Side-chain requirements of a nanobody interface with a haloarchaeal PadR regulator

The site examined on this PadR family transcriptional regulator from Halobacteria posed a problem of mixed chemistry. Aromatic and aliphatic side chains, which favor burial, lay among charged ones, which need water or a polar partner, and they were spread over helices, a short strand and loops. A binder had to cover the first kind without stranding the second.

The target sequence was MATFTGFQRDQLMVIAGLDNPSGQALKEDLEKEYDSEINHGRLYPNLDTLVYSGFVEKGTIDRRTNSHQITEEGRSALTDHLEWEQQYF

The starting nanobody was QVQLQESGGGLVQAGGSLRLSCAASGSTFSLNTMGWYRQAPGKQRELLASITSSGRIYYADSVKDRFTISRDNAKNTVYLQINSLKPEDTAVYYCNSLRILHGLRFESYWGQGTQVTVSS

Residues are numbered sequentially along each chain, not by an antibody convention. All structures and effects described here came from computation, and none was measured. Each variant was compared with the parent sequence, meaning the best design up to that point, and swaps always refer to the binder.

In the starting model, binder residues T33, G35, Y37, L47, S50, N96 and L98 surrounded target Y52. CDR2 reached toward the target's strand, while CDR3 ran along its N-terminus and met the helix bearing A77 and H81.

The first variant combined T52L and Y58K in CDR2. Binder T52 had only grazed target G54, whereas Y58 lay against target V51 and K58. The modelled interface was plausibly far less stable, and no reliable pose emerged. A lysine facing the target's own lysine could have been repelled, although the leucine may also have contributed.

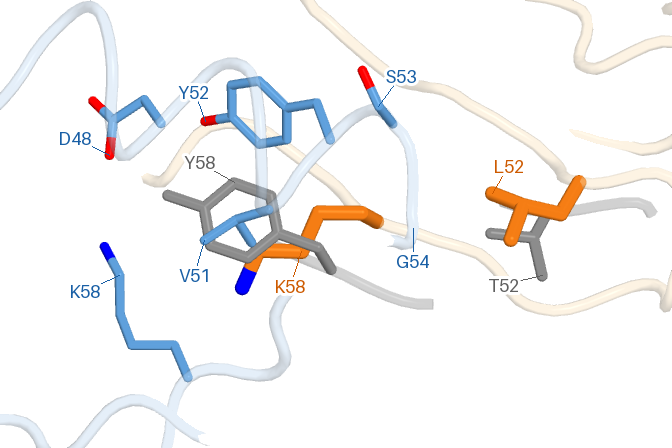
Y58K and T52L near target V51, G54 and K58, with old side chains in gray, new ones in orange and target residues in blue. In every panel, a dashed line is a polar contact in that particular model; the description keeps to bonds found in a majority of the models.

Next came S97D, L101F, G103S and F106Y, all in CDR3. S97 had brushed target Y52, L101 rested on target M1, and G103 skirted target A77, D80 and H81. F106 covered target A2, T3 and F4 and formed a backbone hydrogen bond with A2. With these swaps, the binder was predicted to rank far below the parent sequence. It had no dependable pose, and the loss could not be traced to any one swap.

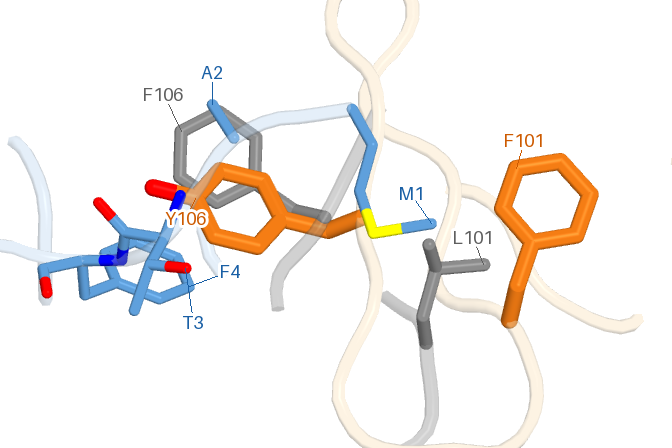
F106Y and L101F, overlaid on the parent pose, beside target M1, A2, T3 and F4.

L104A shortened a CDR3 leucine that had nestled among target F4, R9, A77 and H81 while its backbone paired with that of F4. Built from the parent sequence, this variant was computed to be much the weaker binder, with no settled position on the target. Alanine can make the same backbone bond, so the leucine side chain probably served as a hydrophobic anchor between the target's N-terminus and helices.

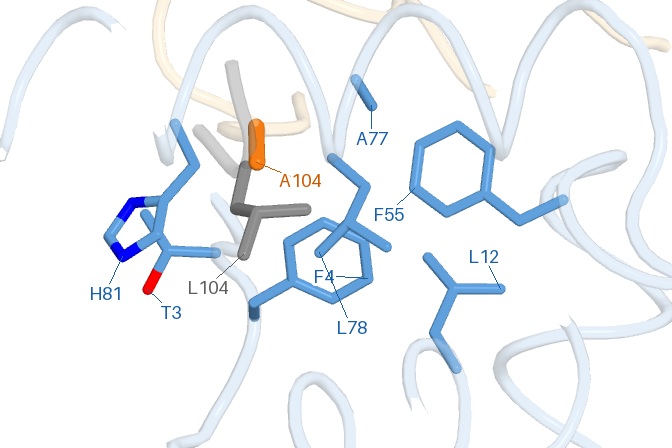
L104A among target F4, L12, F55, A77, L78 and H81.

N96M replaced an asparagine at the base of CDR3 that had touched target Y52 and hydrogen-bonded to it through both backbone and side chain. In silico, the swap was expected to lower affinity. Methionine still touched the tyrosine but made neither bond, which suggested that this position needed polar pairing as well as contact.

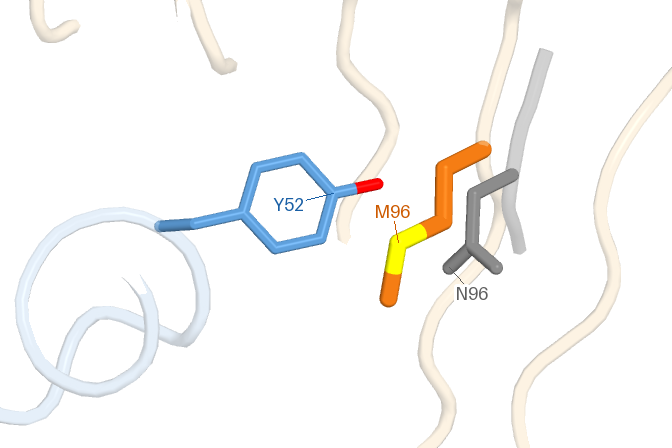
N96M next to target Y52.

Y58D removed the CDR2 ring that lay on target V51 and K58. The predicted binding verdict was favorable. Aspartate kept both contacts and added a salt bridge to target K58, the likeliest source of the gain. The backbone of binder Y59 also bonded to that lysine, while binder R56 settled against target E57 and binder I100 against target S53. This variant became the parent sequence.

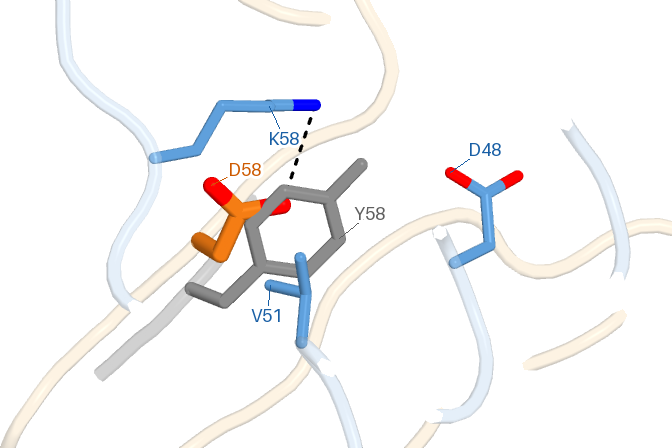
Y58D with target D48, V51 and K58.

The following variant paired D58Y, at the salt bridge to target K58, with F106A, at the ring covering target A2, T3 and F4. Its predicted binding was diminished. The salt bridge and the bond from binder Y59 disappeared, and A106 kept the backbone bond to A2 but packed only against F4. Undoing the aspartate could have explained the decline by itself, so the cost of the alanine remained uncertain.

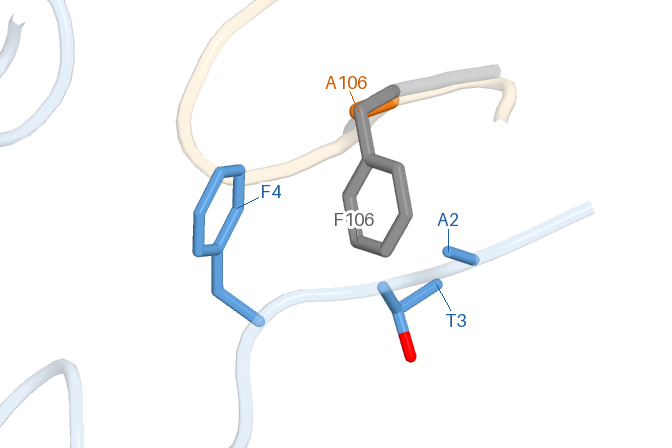
F106A beside target A2, T3 and F4.

I100Y enlarged a CDR3 residue seated against target F4, S53 and F55. The interface after this swap was plausibly much less stable in the model. Tyrosine touched target F55 and A77 but not F4 or S53, and binder L98 and L104 lost contact with target S53 and A77, respectively. The ring was probably too large for the space and displaced its neighbors.

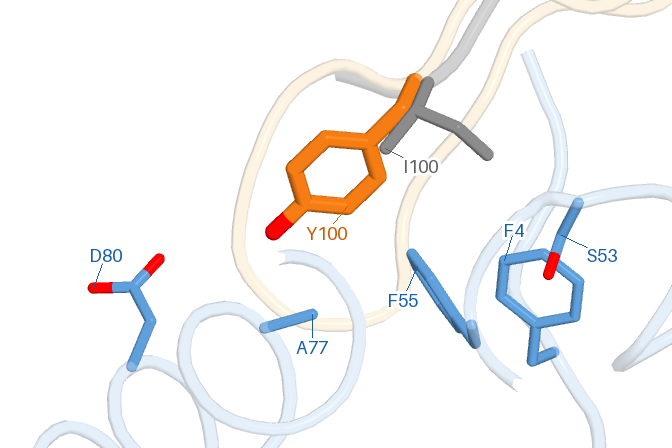
I100Y among target F4, S53, F55, A77 and D80.

The same isoleucine was changed by I100N, together with R56Y in CDR2, where the arginine had lain on target E57 and formed a salt bridge with target E73. With both swaps, the binder was predicted to rank above the parent sequence. N100 retained the contact with target F55 and hydrogen-bonded to target E73 and the backbone of target S53. Y56 stayed on E57 and bonded to the backbone of target K58. Binder T33 gained a bond to the backbone of target Y52, although binder D58 no longer packed against K58 and Y59 lost its bond there. The new hydrogen bonds presumably outweighed the losses, but neither swap could be credited alone. Both were carried forward.

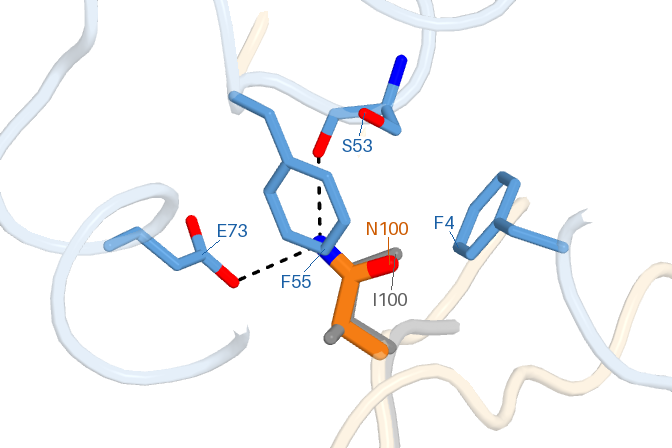
I100N with target F4, S53, F55 and E73.

D58N then removed the charge from the aspartate that touched target V51 and paired with target K58. Of the variant and its parent sequence, the variant was modelled as the weaker binder. Asparagine kept only the V51 contact, so in this setting the salt bridge was apparently lost with nothing to replace it.

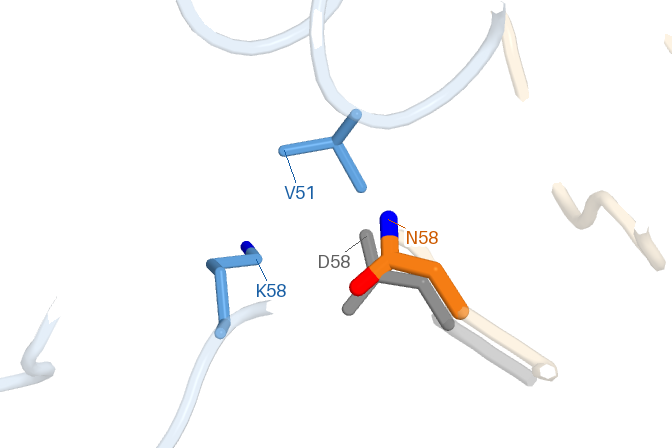
D58N near target V51 and K58.

D58N was also tried with N100T, which altered the asparagine that touched target F55 and bonded to target S53 and E73. The calculation indicated that the pair should lower affinity. N58 again touched only V51, and T100 kept only F55, perhaps being too short to reach the polar partners. Since D58N had been unfavorable alone, the threonine's share was unclear.

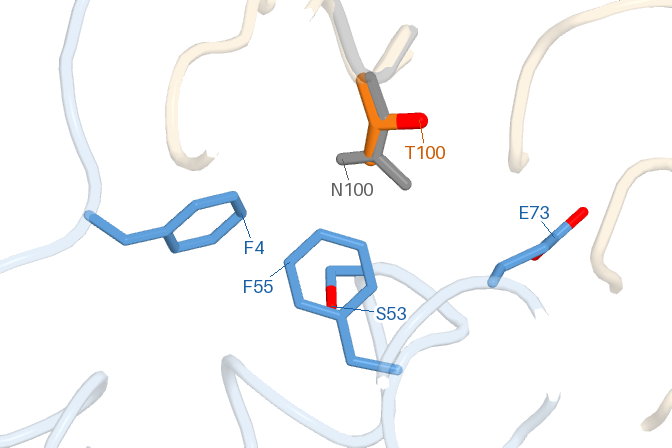
N100T with target F4, S53, F55 and E73.

Another variant combined D58N, at the same salt bridge, with L31S and T33P in CDR1 and H102R in CDR3. L31 had no consistent target contact, T33 touched target Y52 and bonded to its backbone, and H102 leaned on target D80. Here the computed verdict on binding was favorable. N58 now hydrogen-bonded to target D48 and K58 and packed against V51 and K58. P33 stayed on Y52 without the hydrogen bond, R102 stayed on D80, and S31 remained free of steady contacts. Binder L47 gained a contact with target D48, and binder Y56 with target V51.

An amide can donate to a carboxylate and accept from a lysine, which suited N58 to this pair of opposite charges. It had not done so in the two preceding variants, so the accompanying swaps may have adjusted the fit, perhaps through proline stiffening CDR1. No single swap was shown to be responsible, and all four entered the parent sequence.

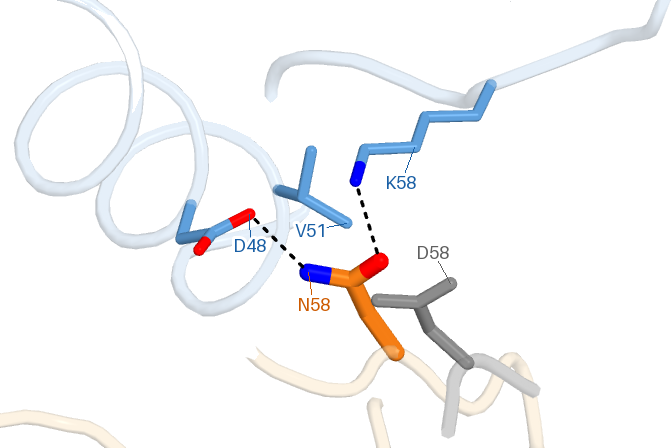
D58N with target D48, V51 and K58.

Y59L changed a CDR2 tyrosine that lay just within reach of target D48 and K58. Predicted binding was preserved. Leucine only grazed K58, and binder N58 lost its packing against that lysine at no evident cost. The side chain at 59 seemed peripheral, and the parent sequence was retained.

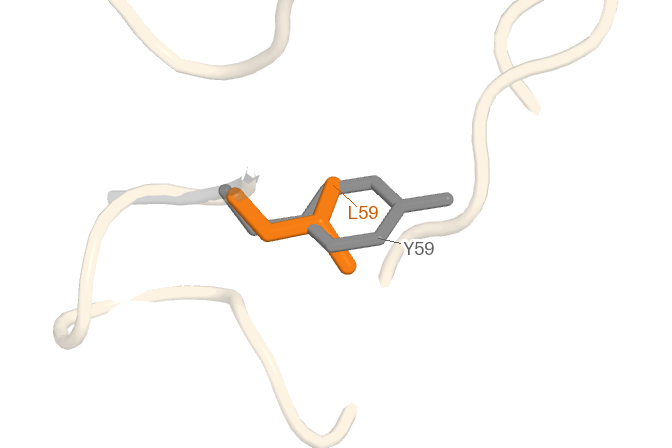
Y59L, with no target residue near enough to be drawn.

G35L, N96Y, R105F and F106Y were introduced together. G35 in CDR1 and N96 had both hydrogen-bonded to target Y52, while R105 lay on target M1 and F106 on target A2, T3 and F4. The resulting interface was predicted to be far less stable, and no credible pose was found. Two bulkier residues beside Y52 could well have crowded it out, though the other swaps could not be excluded.

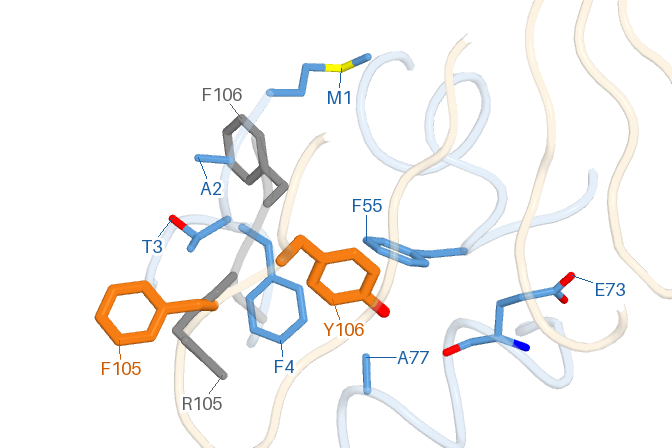
F106Y and R105F near target M1, A2, T3, F4 and F55.

R105F was then made alone, replacing the arginine that rested on target M1. With this swap, the binder likely ranked alongside the parent sequence in predicted binding. Phenylalanine touched target M1 and T3. Binder L104 exchanged its backbone bond with target F4 for one with T3 and gained contacts with target F55 and L78, while binder R102 left target D80. These changes apparently balanced, and the swap was not kept.

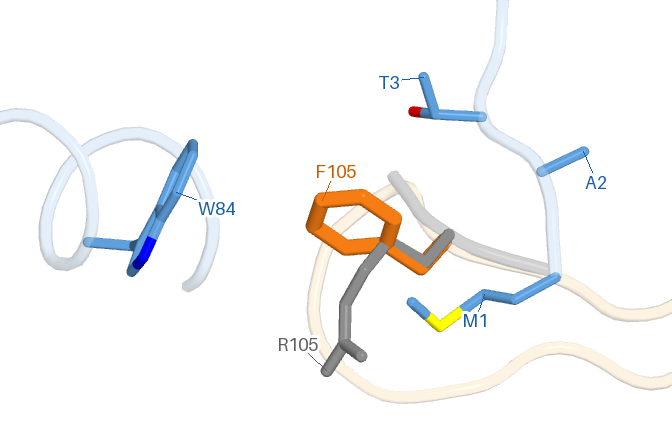
R105F with target M1, A2, T3 and W84.

G35Y and R102T altered the glycine whose backbone bonded to target Y52 and the arginine lying on target D80. This variant was predicted to be a far weaker binder than its parent sequence, and it could not be placed with confidence. A ring where there had been no side chain might have obstructed Y52, while the effect of the threonine could not be separated.

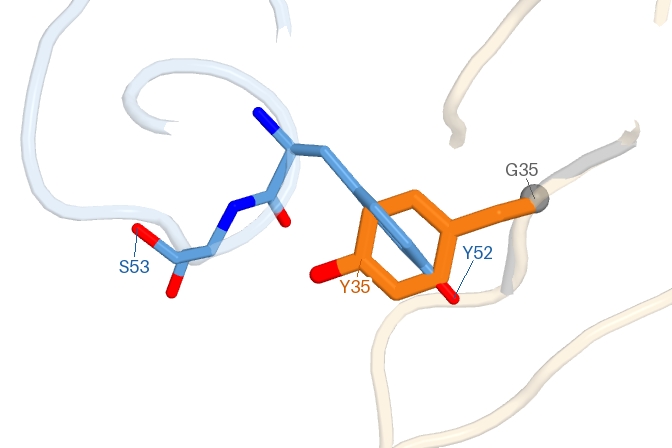
G35Y, overlaid on the parent pose, near target Y52 and S53.

M34F and F106P came next. M34 in CDR1 had scarcely met target Y52, whereas F106 covered target A2, T3 and F4 and paired with the A2 backbone. In silico, these swaps were expected to lower affinity sharply. F34 remained marginal, P106 touched only target M1, and binder N100 lost its hold on target S53, F55 and E73. Proline lacks an amide hydrogen and restricts the backbone, so it may have broken the pairing and distorted CDR3, although M34F was not tested separately.

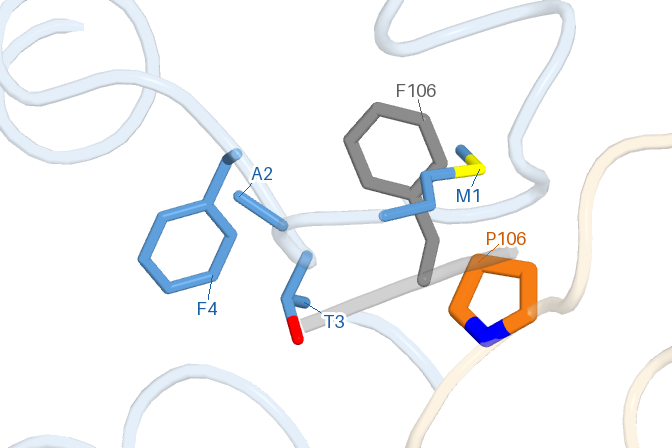
F106P beside target M1, A2, T3 and F4.

P33T and L98I both changed residues lying on target Y52, and L98 had also touched target S53. The predicted verdict was strongly unfavorable, with no trustworthy pose. Threonine at 33 had been compatible with earlier parent sequences, which cast some suspicion on isoleucine, whose branch near the backbone might have fitted poorly. The proline could also have become important in this background.

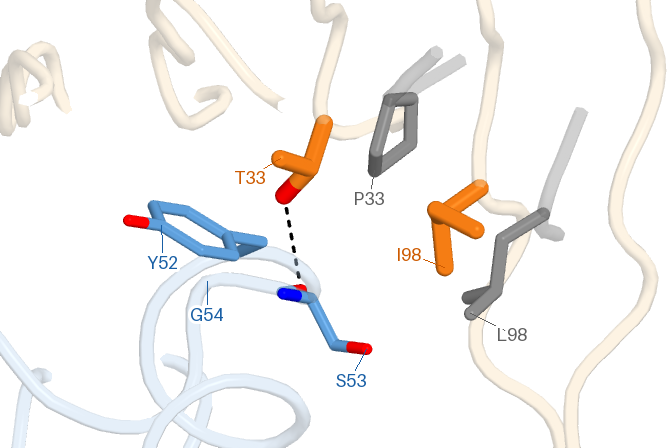
P33T and L98I around target Y52, S53 and G54.

G35R and F106K placed positive charges at the glycine bonded to target Y52 and the phenylalanine covering target A2, T3 and F4. Modelled binding was greatly diminished, and no pose was well supported. Either long, charged side chain could have been hard to accommodate against these uncharged residues.

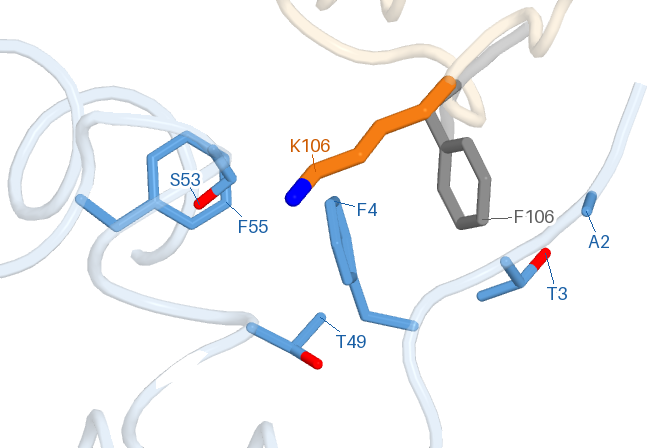
F106K, overlaid on the parent pose, near target A2, T3 and F4.

G35Y was also made by itself, at the glycine whose backbone bonded to target Y52. The computed interface was plausibly far less stable. The binder shifted, and Y35 met target S53 instead, bonding to its backbone. Binder P33 and Y37 lost contact with Y52, P33 moving to target E73, and binder L47 left target D48. New contacts from binder S50 and T52 did not compensate. Glycine thus appeared to leave the room that Y52 needed, consistent with every variant that put a large side chain there.

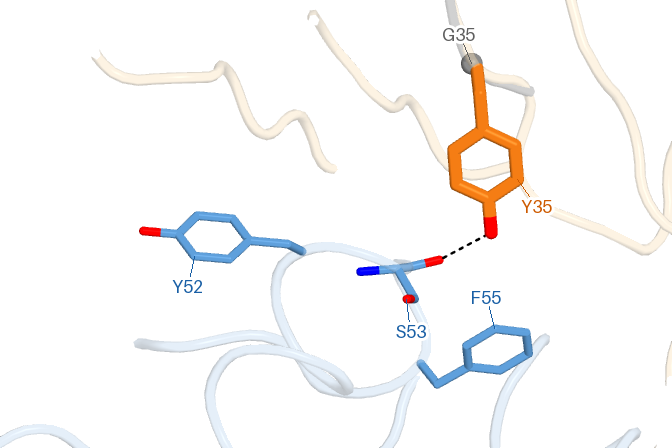
G35Y, with the parent binder overlaid on the variant's pose, near target Y52, S53 and F55.

The best design overall was the parent sequence established by L31S, T33P, D58N and H102R. It differed from the start by L31S, T33P, R56Y, Y58N, I100N and H102R, was predicted to bind far better, and had a confidently modelled interface.

Its sequence was QVQLQESGGGLVQAGGSLRLSCAASGSTFSSNPMGWYRQAPGKQRELLASITSSGYINYADSVKDRFTISRDNAKNTVYLQINSLKPEDTAVYYCNSLRNLRGLRFESYWGQGTQVTVSS

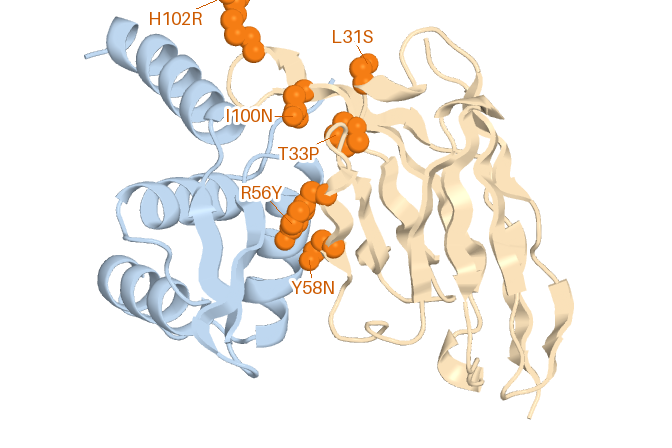
The final complex, with the target in pale blue, the binder in pale orange and side chains that differ from the start as orange spheres.

Taken together, the predictions favored a close-fitting pocket for target Y52, with glycine at binder position 35, a hydrogen-bonding asparagine at 96, and P33, Y37, L47, S50 and L98 as its lining. They favored leucine at 104 as an anchor among target F4, R9, A77 and H81 and, less conclusively, phenylalanine at 106 with its backbone free to pair with target A2. Position 58 was best served by a compact polar partner for target K58, either aspartate or, where it could also reach target D48, asparagine. Tyrosine at 56 and asparagine at 100 were favored as a pair, supplying hydrogen bonds to the target backbone and to target E73. Positions 59 and 105 each tolerated a hydrophobic swap. The predictions argued against bulk at 35 or 100, a shortened side chain at 104 and the loss of hydrogen bonds at 96. On the weaker evidence of combined swaps, they also discouraged positive charge at 58 and proline or lysine at 106.